Target, the DUF7831 domain-containing protein from Bacteria: MALDTSRVPLRVRRQTWITRDDLKANRDVIYVYGDNVKREGRRGLAREMRGERNAHAISVSWGPFDPFLLETLEEAKQEIDRDLAALAARDAPFVIWPMAGIVPEFLTMPDELYRHLTLRARALLNVKDPV

Starting design, an antibody Fv with VH and VL each numbered sequentially: VH: EVKLEESGGGLVQPGGSMKLSCAASGFEIYKIPVDWVRQSPEKGLEWVAEIENVAGRIAIHYAESVKGRFTVSRDDSKSSVYLQMNSLRAEDTGIYYCSGLAGEYWGQGTLVTVSA VL: QVVLTQSPGIMSASPGEKVTITCSASSSIDDVYWFQQKPGTSPKLWIYSTSSLFSGVPARFRGSGSGTSYSLTISRMEAEDAATYYCQQDDKYPYTFGGGTKLEIK

This is the structural model for those sequences.
């Protein structure tokens, strides 16, 4: 995926405690969270954020019980890249990135996917420590 | 292999207190959502409480029937979640399970009997 | 709170029969979980997100439904399917379970 450097990157701000009420109160900014490709289950930040129009998910697993695995590494990278590119293309004064990162504590990805997400989020959005 | 094991159940009089433990092996317990679920013949399965780390904060929720009487806590160094039960009533009698990651893991249960 | 009502409470089925058990919610929810429990053992996750079979669950099981009406169906009953089945919602706090359906083999 080619990086479009002709556009000023979205400003990124960090927030420790994110609630659904925060999203409802701040409709002009985008809140980012990690989710599964199926967008199912109600654990982690997905419980607070999924369904709100200013929430933006970055895929970090296939399903609520289906982690990304080495067997589907390239497909997983494509999902991550697609979600990050879509975020970078949105129009907002800034985005809110969780202070603890977007990979829920109950989830583990292969090390290569942590590296891929980190590099792509930095390149597209200038986000440090996205995971 | 992730395993959960409850302990601490037994016989207690109404109005008494008891502390249950849920110990994890094969995984750090703070990384998964943990629910306390109890079971009795009269009520079947009943959700009691949940503890979860959500983006660096601890979220705890209780069933209405136990609010103010039960307290969930966690000791990460022992990879354990606890349920402190106070002001116990006969209707609190049942098998108490800890359940992890939306029901993917269950311990064997520990029996709590509240009887005069 | 969302009350889940399961029907029937108890039923028997012969091997090969189609079995349907229902779970009705007192208000609309997004989906349900189903748990299987055999005597003397802990519950096991059986179906999640209404219709997704958990790992290892036989293909003869099916979950369906939406809103306030959900069901678990076994296309052809087998002896090993005899158990108690519980539906659960985690859409709204407090989380709630149905009262259970005890399924026996004839």
């Amino acid at each position: 995926m080619a990086l479009d450097t002709s556009r000023v990157p979205l400003r990124v701000r960090r927030q420790t405690w994110i609630t659904r009420d925060d999203l409802k109160a701040n409709r002009d900014v985008i809140y980012v969270y990690g989710d599964n490709v199926k967008r199912e289950g109600r654990r982690g930040l997905a419980r607070e954020m999924r369904g709100e129009r200013n929430a933006h998910a970055i895929s970090v697993s296939w399903g609520p019980f289906d982690p990304f695995l080495l067997e589907t590494l390239e497909e997983a990278k494509q999902e991550i890249d697609r979600d990050l590119a879509a975020l970078a293309a949105r129009d907002a004064p800034f985005v809110i990135w969780p202070m603890a990162g977007i990979v829920p504590e109950f989830l583990t990805m292969p090390d290569e996917l942590y590296r891929h997400l980190t590099l792509r989020a930095r390149a597209l959005l200038n986000v440090k420590d996205p995971v | 292999e992730v395993k959960l094991e409850e302990s601490g159940g037994g016989l207690v009089q109404p109005g008494g207190s008891m502390k249950l433990s849920c110990a994890a092996s094969g995984f750090e317990i703070y990384k998964i959502p943990v629910d306390w679920v109890r079971q009795s013949p009269e009520k079947g399965l009943e959700w009691v409480a949940e503890i979860e780390n959500v983006a660096g904060r601890i979220a705890i929720h209780y069933a209405e029937s136990v609010k103010g009487r039960f307290t969930v806590s966690r000791d990460d160094s022992k990879s354990s979640v606890y349920l402190q039960m106070n002001s116990l009533r006969a209707e609190d009698t049942g098998i108490y399970y800890c359940s992890g990651l939306a029901g993917e893991y269950w311990g064997q249960g520990t029996l709590v009997t509240v009887s005069a | 709170q969302v009350v889940l009502t399961q029907s029937p409470g108890i039923m028997s089925a012969s091997p090969g029969e189609k079995v349907t058990i229902t779970c009705s919610a007192s208000s609309s929810i997004d989906d349900v979980y189903w748990f299987q429990q055999k005597p003397g053992t802990s519950p096991k996750l059986w179906i999640y997100s209404t219709s997704s079979l958990f790992s290892g669950v036989p293909a003869r099981f099916r979950g369906s439904g939406s809103g306030t009406s959900y069901s678990l169906t076994i296309s052809r009953m087998e002896a090993e399917d005899a158990a108690t089945y519980y539906c659960q919602q985690d859409d709204k706090y407090p989380y709630t379970f149905g009262g259970g359906t005890k399924l026996e083999i004839k």

All structures and binding outcomes here are computed by a model, not measured, and should not be read as experimental findings.

## Step 1: VH P33E + VH V54I + VL Y95L

Under the VH P33E + VH V54I + VL Y95L variant, interaction with the target is predicted to be disfavoured, by a plain margin. In the starting design, P33 (CDR-H1) sits against the target's R43 and F106, while VL Y95 (CDR-L3) packs on and hydrogen-bonds to the target's R43 and R47. E33 keeps only a marginal touch on R43, and L95 has no lasting contact. I54 (CDR-H2) still covers the target's G44 and L45, as V54 did. VH E50 also loses its salt bridge with R43. Leucine cannot replace tyrosine's hydroxyl or aromatic ring, which probably contributes, but the three mutations are not separated. The starting design remains the current lead.

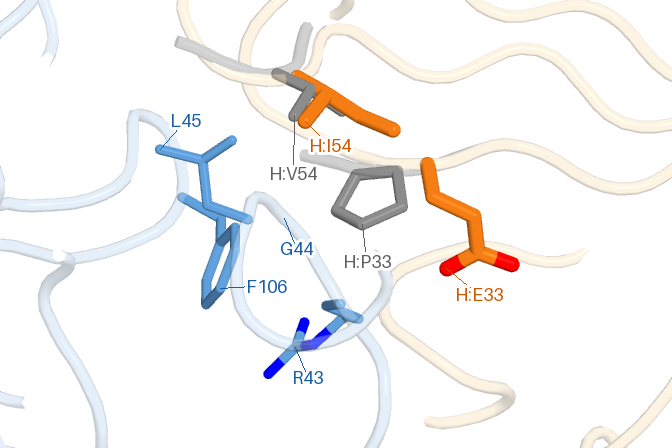
Close-up of VH V54I and VH P33E with target residues R43, G44, L45 and F106; old side chains are gray, new ones orange and target residues blue. Only one of the repeated predictions is pictured each time, with dashes for its possible hydrogen bonds; a bond that most other predictions lack is treated as absent in the text.

## Step 2: VH A55N

Variant VH A55N, scored against the target: a predicted gain in affinity, of plain size. A55, in CDR-H2, only packs on the target's L45. N55 keeps that contact, adds packing on P98, and its side chain hydrogen-bonds to the target backbone at Q15, T16, M99 and A100. The likely reason is polarity: an amide can hydrogen-bond to exposed backbone, and alanine's methyl group cannot. A55N is carried forward in the new current lead.

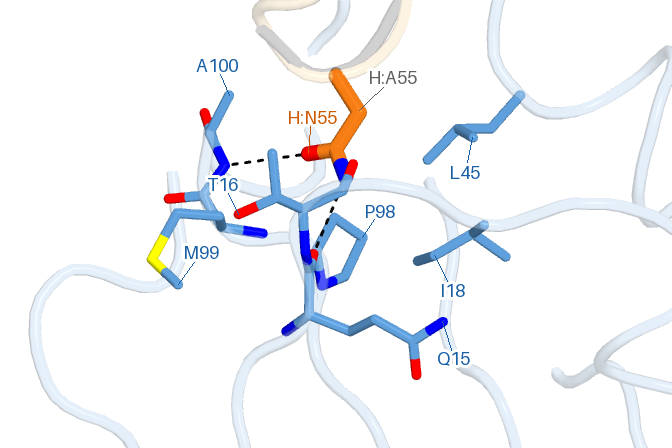
Close-up of VH A55N with target residues Q15, T16, I18, L45, P98, M99 and A100.

## Step 3: VL D30E + VL D31S + VL D90H

On this prediction, VL D30E + VL D31S + VL D90H would make binding much weaker. D30 and D31 (CDR-L1) both form salt bridges with the target's R42. D90 (CDR-L3) packs on R42, pairs with R43, and hydrogen-bonds to R47 through its own backbone. The model cannot place the variant reliably, so its new contacts cannot be read. Two of the three mutations remove an acid facing an arginine-rich patch, a plausible cause of the loss, though the set does not show which matters most. The current lead is unchanged.

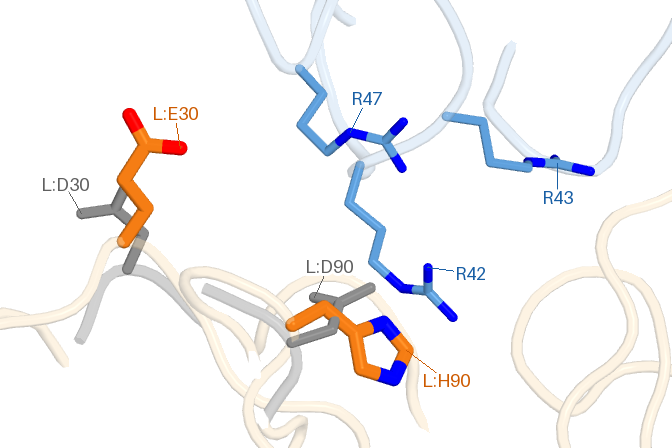
Close-up of VL D90H and VL D30E with target residues R42, R43 and R47.

## Step 4: VH K31Y + VH P33I + VL D90Q

Under the VH K31Y + VH P33I + VL D90Q variant, interaction with the target is predicted to be strongly disfavoured. K31 (CDR-H1) packs on the target's E105 and shares a backbone-to-backbone hydrogen bond with F106. P33 lies beside R43 and F106, and VL D90 engages R42, R43 and R47. No trustworthy arrangement emerges for the variant. Both K31Y and D90Q discard a charge that faces an opposite charge on the target, which may explain part of the loss; the individual shares are unknown. None of the three is kept.

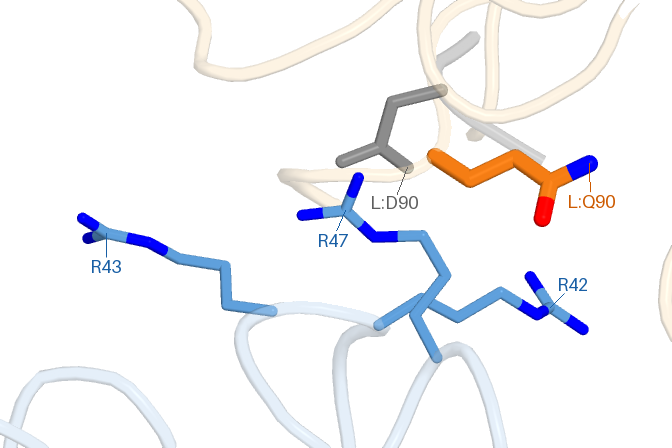
Close-up of VL D90Q with target residues R42, R43 and R47.

## Step 5: VH P33S + VH E52Y + VH V54I

Variant VH P33S + VH E52Y + VH V54I, scored against the target: a large predicted loss in affinity. E52 (CDR-H2) packs on the target's R43, and its side chain hydrogen-bonds to the backbone of G44. P33 touches R43 and F106; V54 covers G44 and L45. The variant's placement is too uncertain to show what replaces these contacts. Tyrosine lacks the negative charge that suits a neighbouring arginine, so E52Y is a reasonable suspect, but no single mutation can be blamed. The current lead stays as it is.

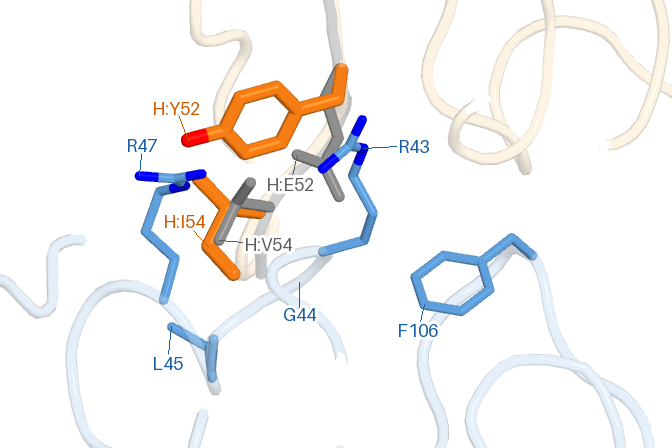
Close-up of VH E52Y and VH V54I, laid onto the earlier design's pose, with target residues R43, G44, L45, R47 and F106.

## Step 6: VH N55T + VH R57V

On this prediction, VH N55T + VH R57V would make binding much weaker. N55 holds the target backbone at Q15, T16, M99 and A100 through its side chain and packs on L45 and P98. R57, also in CDR-H2, lies against the target's W17. The model gives no dependable position for T55 or V57. Threonine is polar but has no amide, so it may not reproduce asparagine's set of hydrogen bonds. With both positions changed, that remains tentative. Neither mutation enters the current lead.

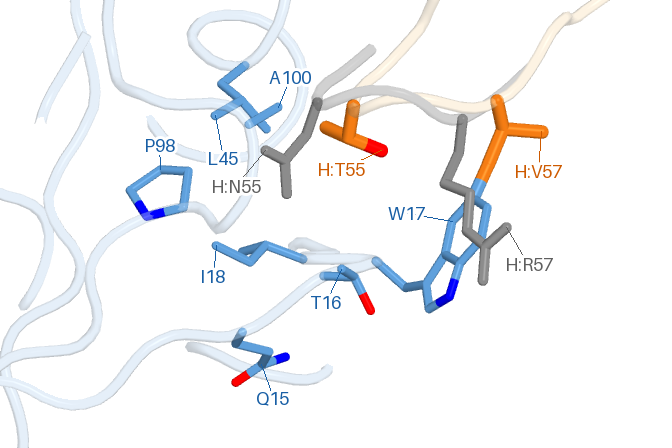
Close-up of VH N55T and VH R57V with target residues Q15, T16, W17, I18, L45, P98 and A100.

## Step 7: VH P33D + VH N55G

Under the VH P33D + VH N55G variant, interaction with the target is predicted to be strongly disfavoured. The old P33 packs on the target's R43 and F106; the old N55 supplies the backbone hydrogen bonds and the packing on L45 and P98. The modelled complex is again unsettled. Glycine has no side chain to provide what N55 provides, which probably hurts, although the contribution of P33D cannot be separated. The current lead retains P33 and N55.

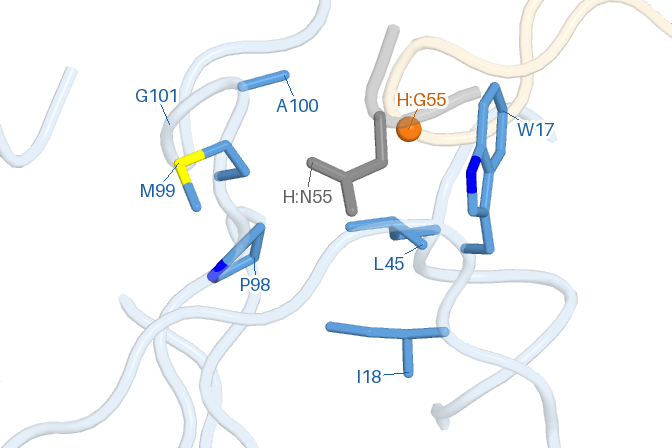
Close-up of VH N55G with target residues W17, I18, L45, P98, M99, A100 and G101.

## Step 8: VH G56L + VL Y48Q + VL D91P

Variant VH G56L + VL Y48Q + VL D91P, scored against the target: a large predicted loss in affinity. G56 (CDR-H2) makes only slight contact with the target's A100. VL Y48, a framework residue, packs on P64 and F65 and hydrogen-bonds to D66. VL D91 (CDR-L3) packs on and forms a salt bridge with R42. The new side chains cannot be located with confidence. Proline removes D91's charge and glutamine removes Y48's aromatic ring, so either could contribute; this combination does not say which. All three mutations are dropped.

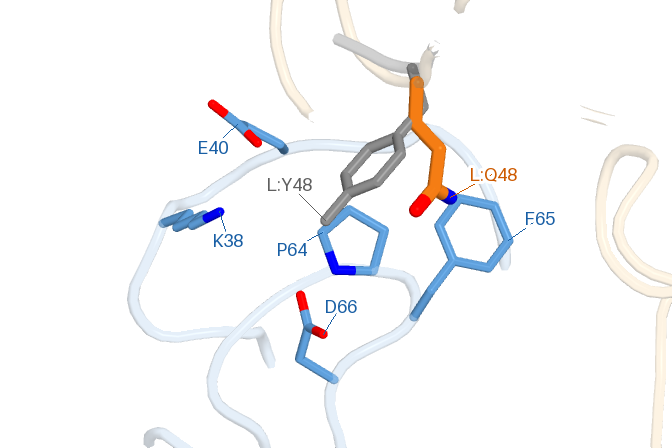
Close-up of VL Y48Q, laid onto the earlier design's pose, with target residues K38, E40, P64, F65 and D66.

## Step 9: VH G56L

On this prediction, VH G56L would make binding much weaker. Here the variant does have a readable pose. L56 packs on the target's T16, M99 and A100, where G56 makes only slight contact with A100. N55 adds packing on T16 and VL D30 packs on R42, while VL D31 loses its salt bridge with R42. The added contacts do not explain so large a loss; leucine's bulk may carry a cost that they do not show. Alone, G56L is enough to spoil the prediction, so it could account for much of step 8. The current lead keeps G56.

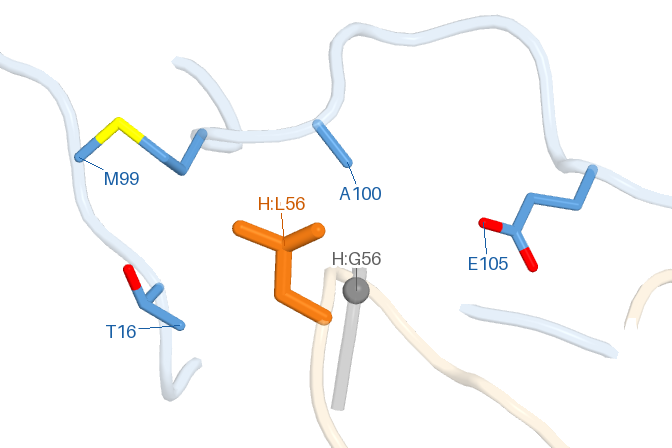
Close-up of VH G56L with target residues T16, M99, A100 and E105.

## Step 10: VH R57V

Under the VH R57V variant, interaction with the target is predicted to be essentially unaffected. R57 packs on the target's W17, and V57 does too. Nearby, VH N53 loses a hydrogen bond to E105 while the backbone of G56 gains one to the same residue. The aromatic surface of W17 probably accepts either side chain's nonpolar portion. This result also bears on step 6: R57V costs little by itself, so the loss there points to N55T. With no predicted advantage, R57V is not adopted.

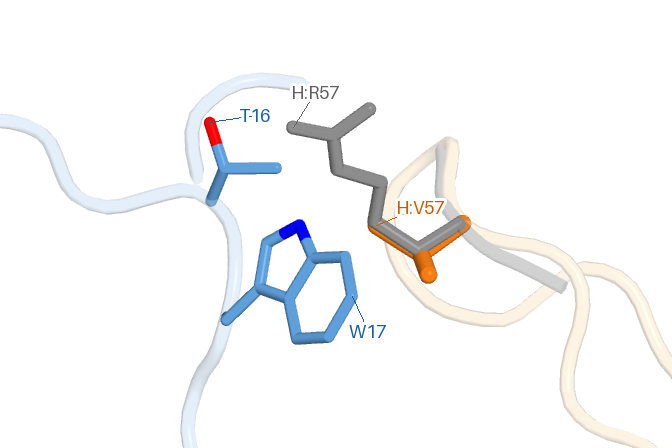
Close-up of VH R57V with target residues T16 and W17.

## Step 11: VH N55V + VH R57V

Variant VH N55V + VH R57V, scored against the target: a large predicted loss in affinity. N55 starts with its side-chain hydrogen bonds to the backbone of Q15, T16, M99 and A100, and R57 with its packing on W17. The variant yields no reliable pose. Since R57V alone is nearly neutral, the loss points to N55V. Valine cannot form side-chain hydrogen bonds, a likely reason. The current lead keeps N55 and R57.

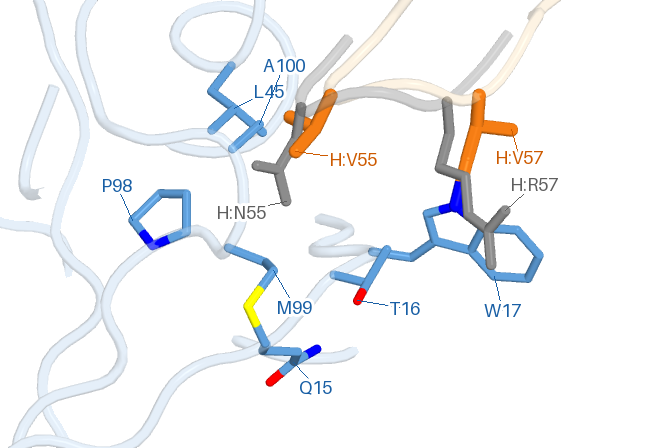
Close-up of VH N55V and VH R57V with target residues Q15, T16, W17, L45, P98, M99 and A100.

## Step 12: VH G56K + VL S52I

On this prediction, VH G56K + VL S52I would make binding much weaker. Neither original residue does much: G56 grazes the target's A100, and VL S52 (CDR-L2) lies at the edge of K38 and E40. The variant's interface is not resolved. Lysine, like leucine in step 9, puts a large side chain where glycine has none, so bulk is again a possible problem. The share due to S52I is unknown. Both mutations are set aside.

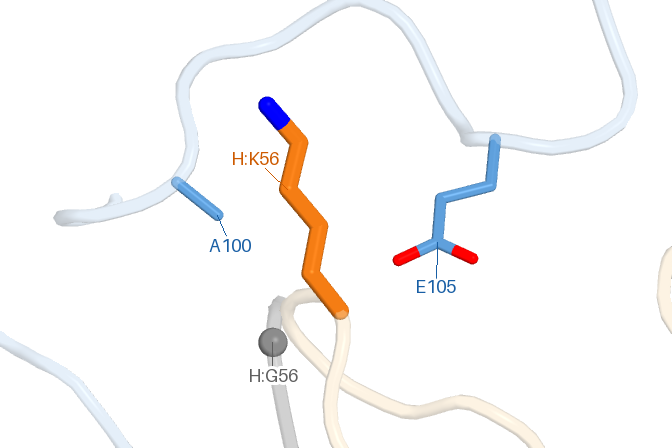
Close-up of VH G56K with target residues A100 and E105.

## Step 13: VL Y95Q

Under the VL Y95Q variant, interaction with the target is predicted to be strongly disfavoured. Y95 packs on the target's R43 and R47 and hydrogen-bonds to R47. Q95 retains only a faint contact with R43. VL Y93 gains a hydrogen bond to R47 and VL D30 packs on R42, but K31 leaves E105 and VL D90 loses its salt bridge with R43. Glutamine is polar yet lacks an aromatic ring, suggesting that polarity alone is insufficient here. Y95 stays in the current lead.

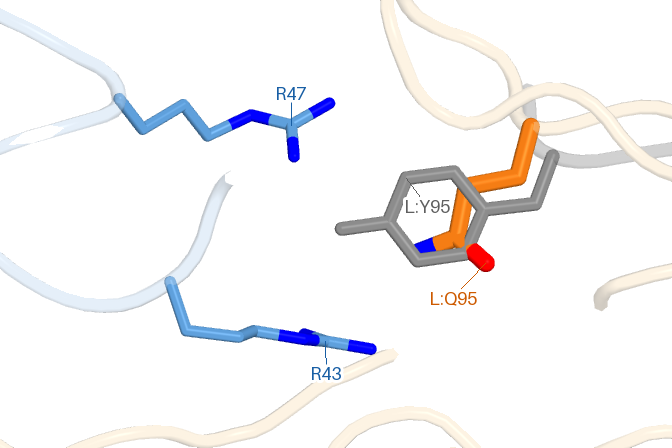
Close-up of VL Y95Q with target residues R43 and R47.

## Step 14: VH V54I + VH L101N

Variant VH V54I + VH L101N, scored against the target: a predicted gain in affinity, of plain size. I54 covers the target's G44 and L45 as V54 did. L101, in CDR-H3, packs on F106; N101 instead packs on and hydrogen-bonds to R43. Other contacts disappear: P33 with F106, E50 with R43, and VL D31 with R42. The polar amide may suit R43 better than leucine does, but the gain belongs to the pair. Both mutations join the current lead.

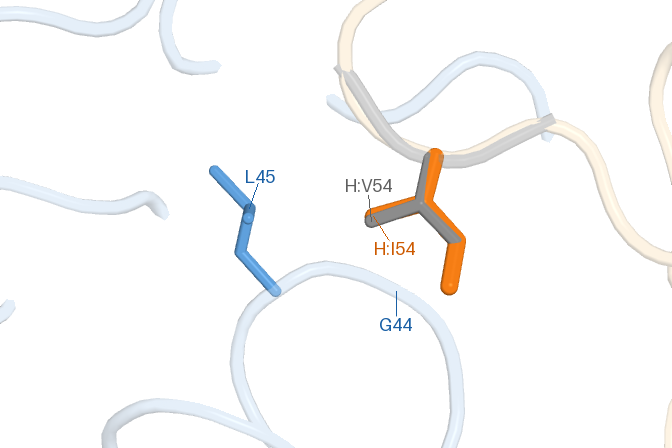
Close-up of VH V54I with target residues G44 and L45.

## Step 15: VH N55H + VH N101G + VL Y48K

On this prediction, VH N55H + VH N101G + VL Y48K would make binding much weaker. The old N55 anchors the target backbone, N101 hydrogen-bonds to R43, and VL Y48 packs on P64 and F65 while hydrogen-bonding to D66. The replacements have no well-defined placement. Glycine removes N101's polar side chain, one plausible source of loss among three that cannot be told apart. The current lead is retained intact.

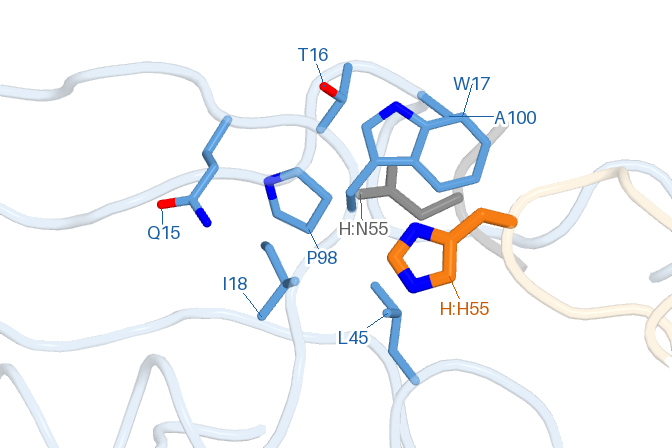
Close-up of VH N55H with target residues Q15, T16, W17, I18, L45, P98 and A100.

## Step 16: VH Y30N + VH A102S + VL K92S

Under the VH Y30N + VH A102S + VL K92S variant, interaction with the target is predicted to be favoured, by a plain margin. A102 (CDR-H3) packs on the target's R43; S102 hydrogen-bonds to it. Y30 (CDR-H1) has a weak contact with E105 that N30 gives up, while VL K92 (CDR-L3) has no stable contact and S92 gains a slight one with R47. N55 also adds packing on T16. Serine's hydroxyl offers R43 a polar partner that alanine lacks, a possible contributor, but the gain is shared by all three. They all enter the current lead.

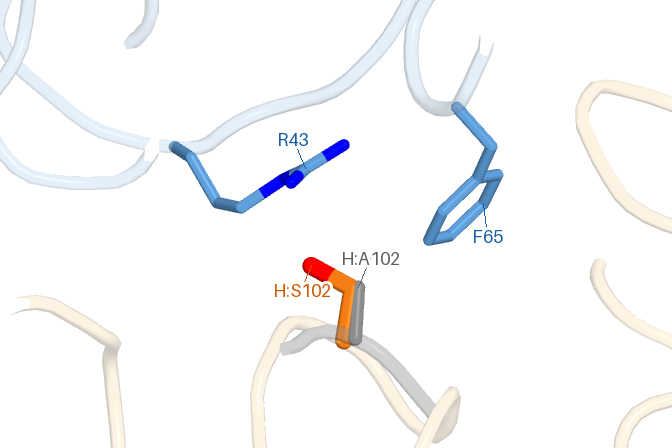
Close-up of VH A102S with target residues R43 and F65.

## Step 17: VH N53Y + VH N55M

Variant VH N53Y + VH N55M, scored against the target: a large predicted loss in affinity. Y53 (CDR-H2) packs on the target's E105, where N53 has only light contact. M55 packs on W17, I18 and L45, but the hydrogen bonds from N55 to the backbone of Q15, T16, M99 and A100 are gone. I54 shifts its packing from L45 to W17. Methionine's nonpolar side chain probably cannot compensate for the lost polar contacts, though N53Y may also contribute. Neither mutation is kept.

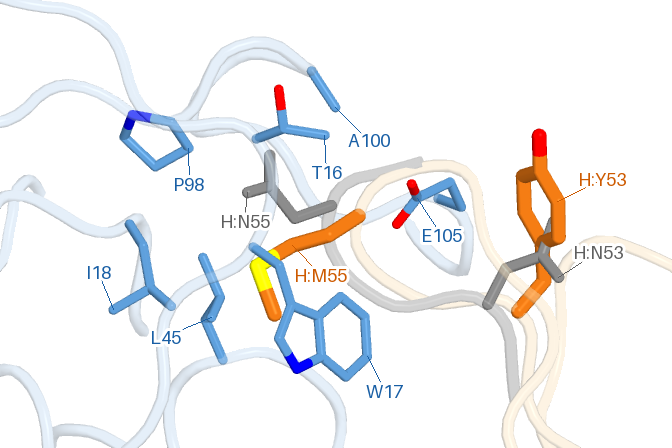
Close-up of VH N55M and VH N53Y with target residues T16, W17, I18, L45, P98, A100 and E105.

## The final lead

The overall best is the design from step 16, carrying VH Y30N, V54I, A55N, L101N and A102S with VL K92S. Its predicted binding is far better than that of the start.

Final design, VH and VL: VH: EVKLEESGGGLVQPGGSMKLSCAASGFEINKIPVDWVRQSPEKGLEWVAEIENINGRIAIHYAESVKGRFTVSRDDSKSSVYLQMNSLRAEDTGIYYCSGNSGEYWGQGTLVTVSA VL: QVVLTQSPGIMSASPGEKVTITCSASSSIDDVYWFQQKPGTSPKLWIYSTSSLFSGVPARFRGSGSGTSYSLTISRMEAEDAATYYCQQDDSYPYTFGGGTKLEIK

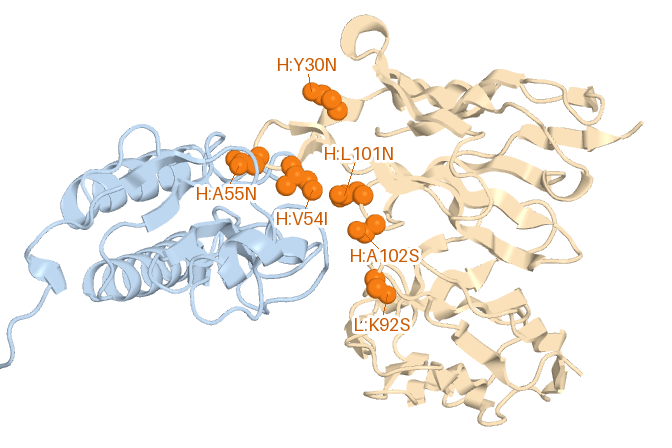
The whole final complex, with the target pale blue, the binder pale orange and side chains that differ from the start as orange spheres.

## What this target wants from a binder

The clearest lesson is at VH 55. The predictions favor asparagine, whose side chain reaches the target backbone at Q15, T16, M99 and A100. Alanine is weaker, and threonine and valine fail beside a nearly neutral R57V. Glycine, histidine and methionine also appear only in losing combinations. Next to it, VH 56 should stay glycine: leucine alone is harmful, and lysine appears in a losing pair.

The target's R42, R43 and R47 favor acidic and polar partners. VL D30, D31, D90 and D91 are best kept, although their replacements were never tested singly. VL Y95 has firmer support: glutamine alone fails, and leucine belongs to a losing set. In CDR-H3, N101 and S102 both contact R43 in the final design, but their gains came with other mutations.

Around the target's G44 and L45, VH E52 and a branched nonpolar residue at VH 54 are sensible choices. Isoleucine at 54 occurs in both winning and losing sets, so its own effect is unclear. VH 57 is permissive, with arginine and valine predicted nearly equal against W17. VH P33 and VL Y48 are prudent to retain, since every set changing them loses, but neither was isolated. Overall, the predictions advise against giving up N55's hydrogen bonds, adding bulk at G56, or removing Y95's aromatic ring for the sake of new contacts elsewhere.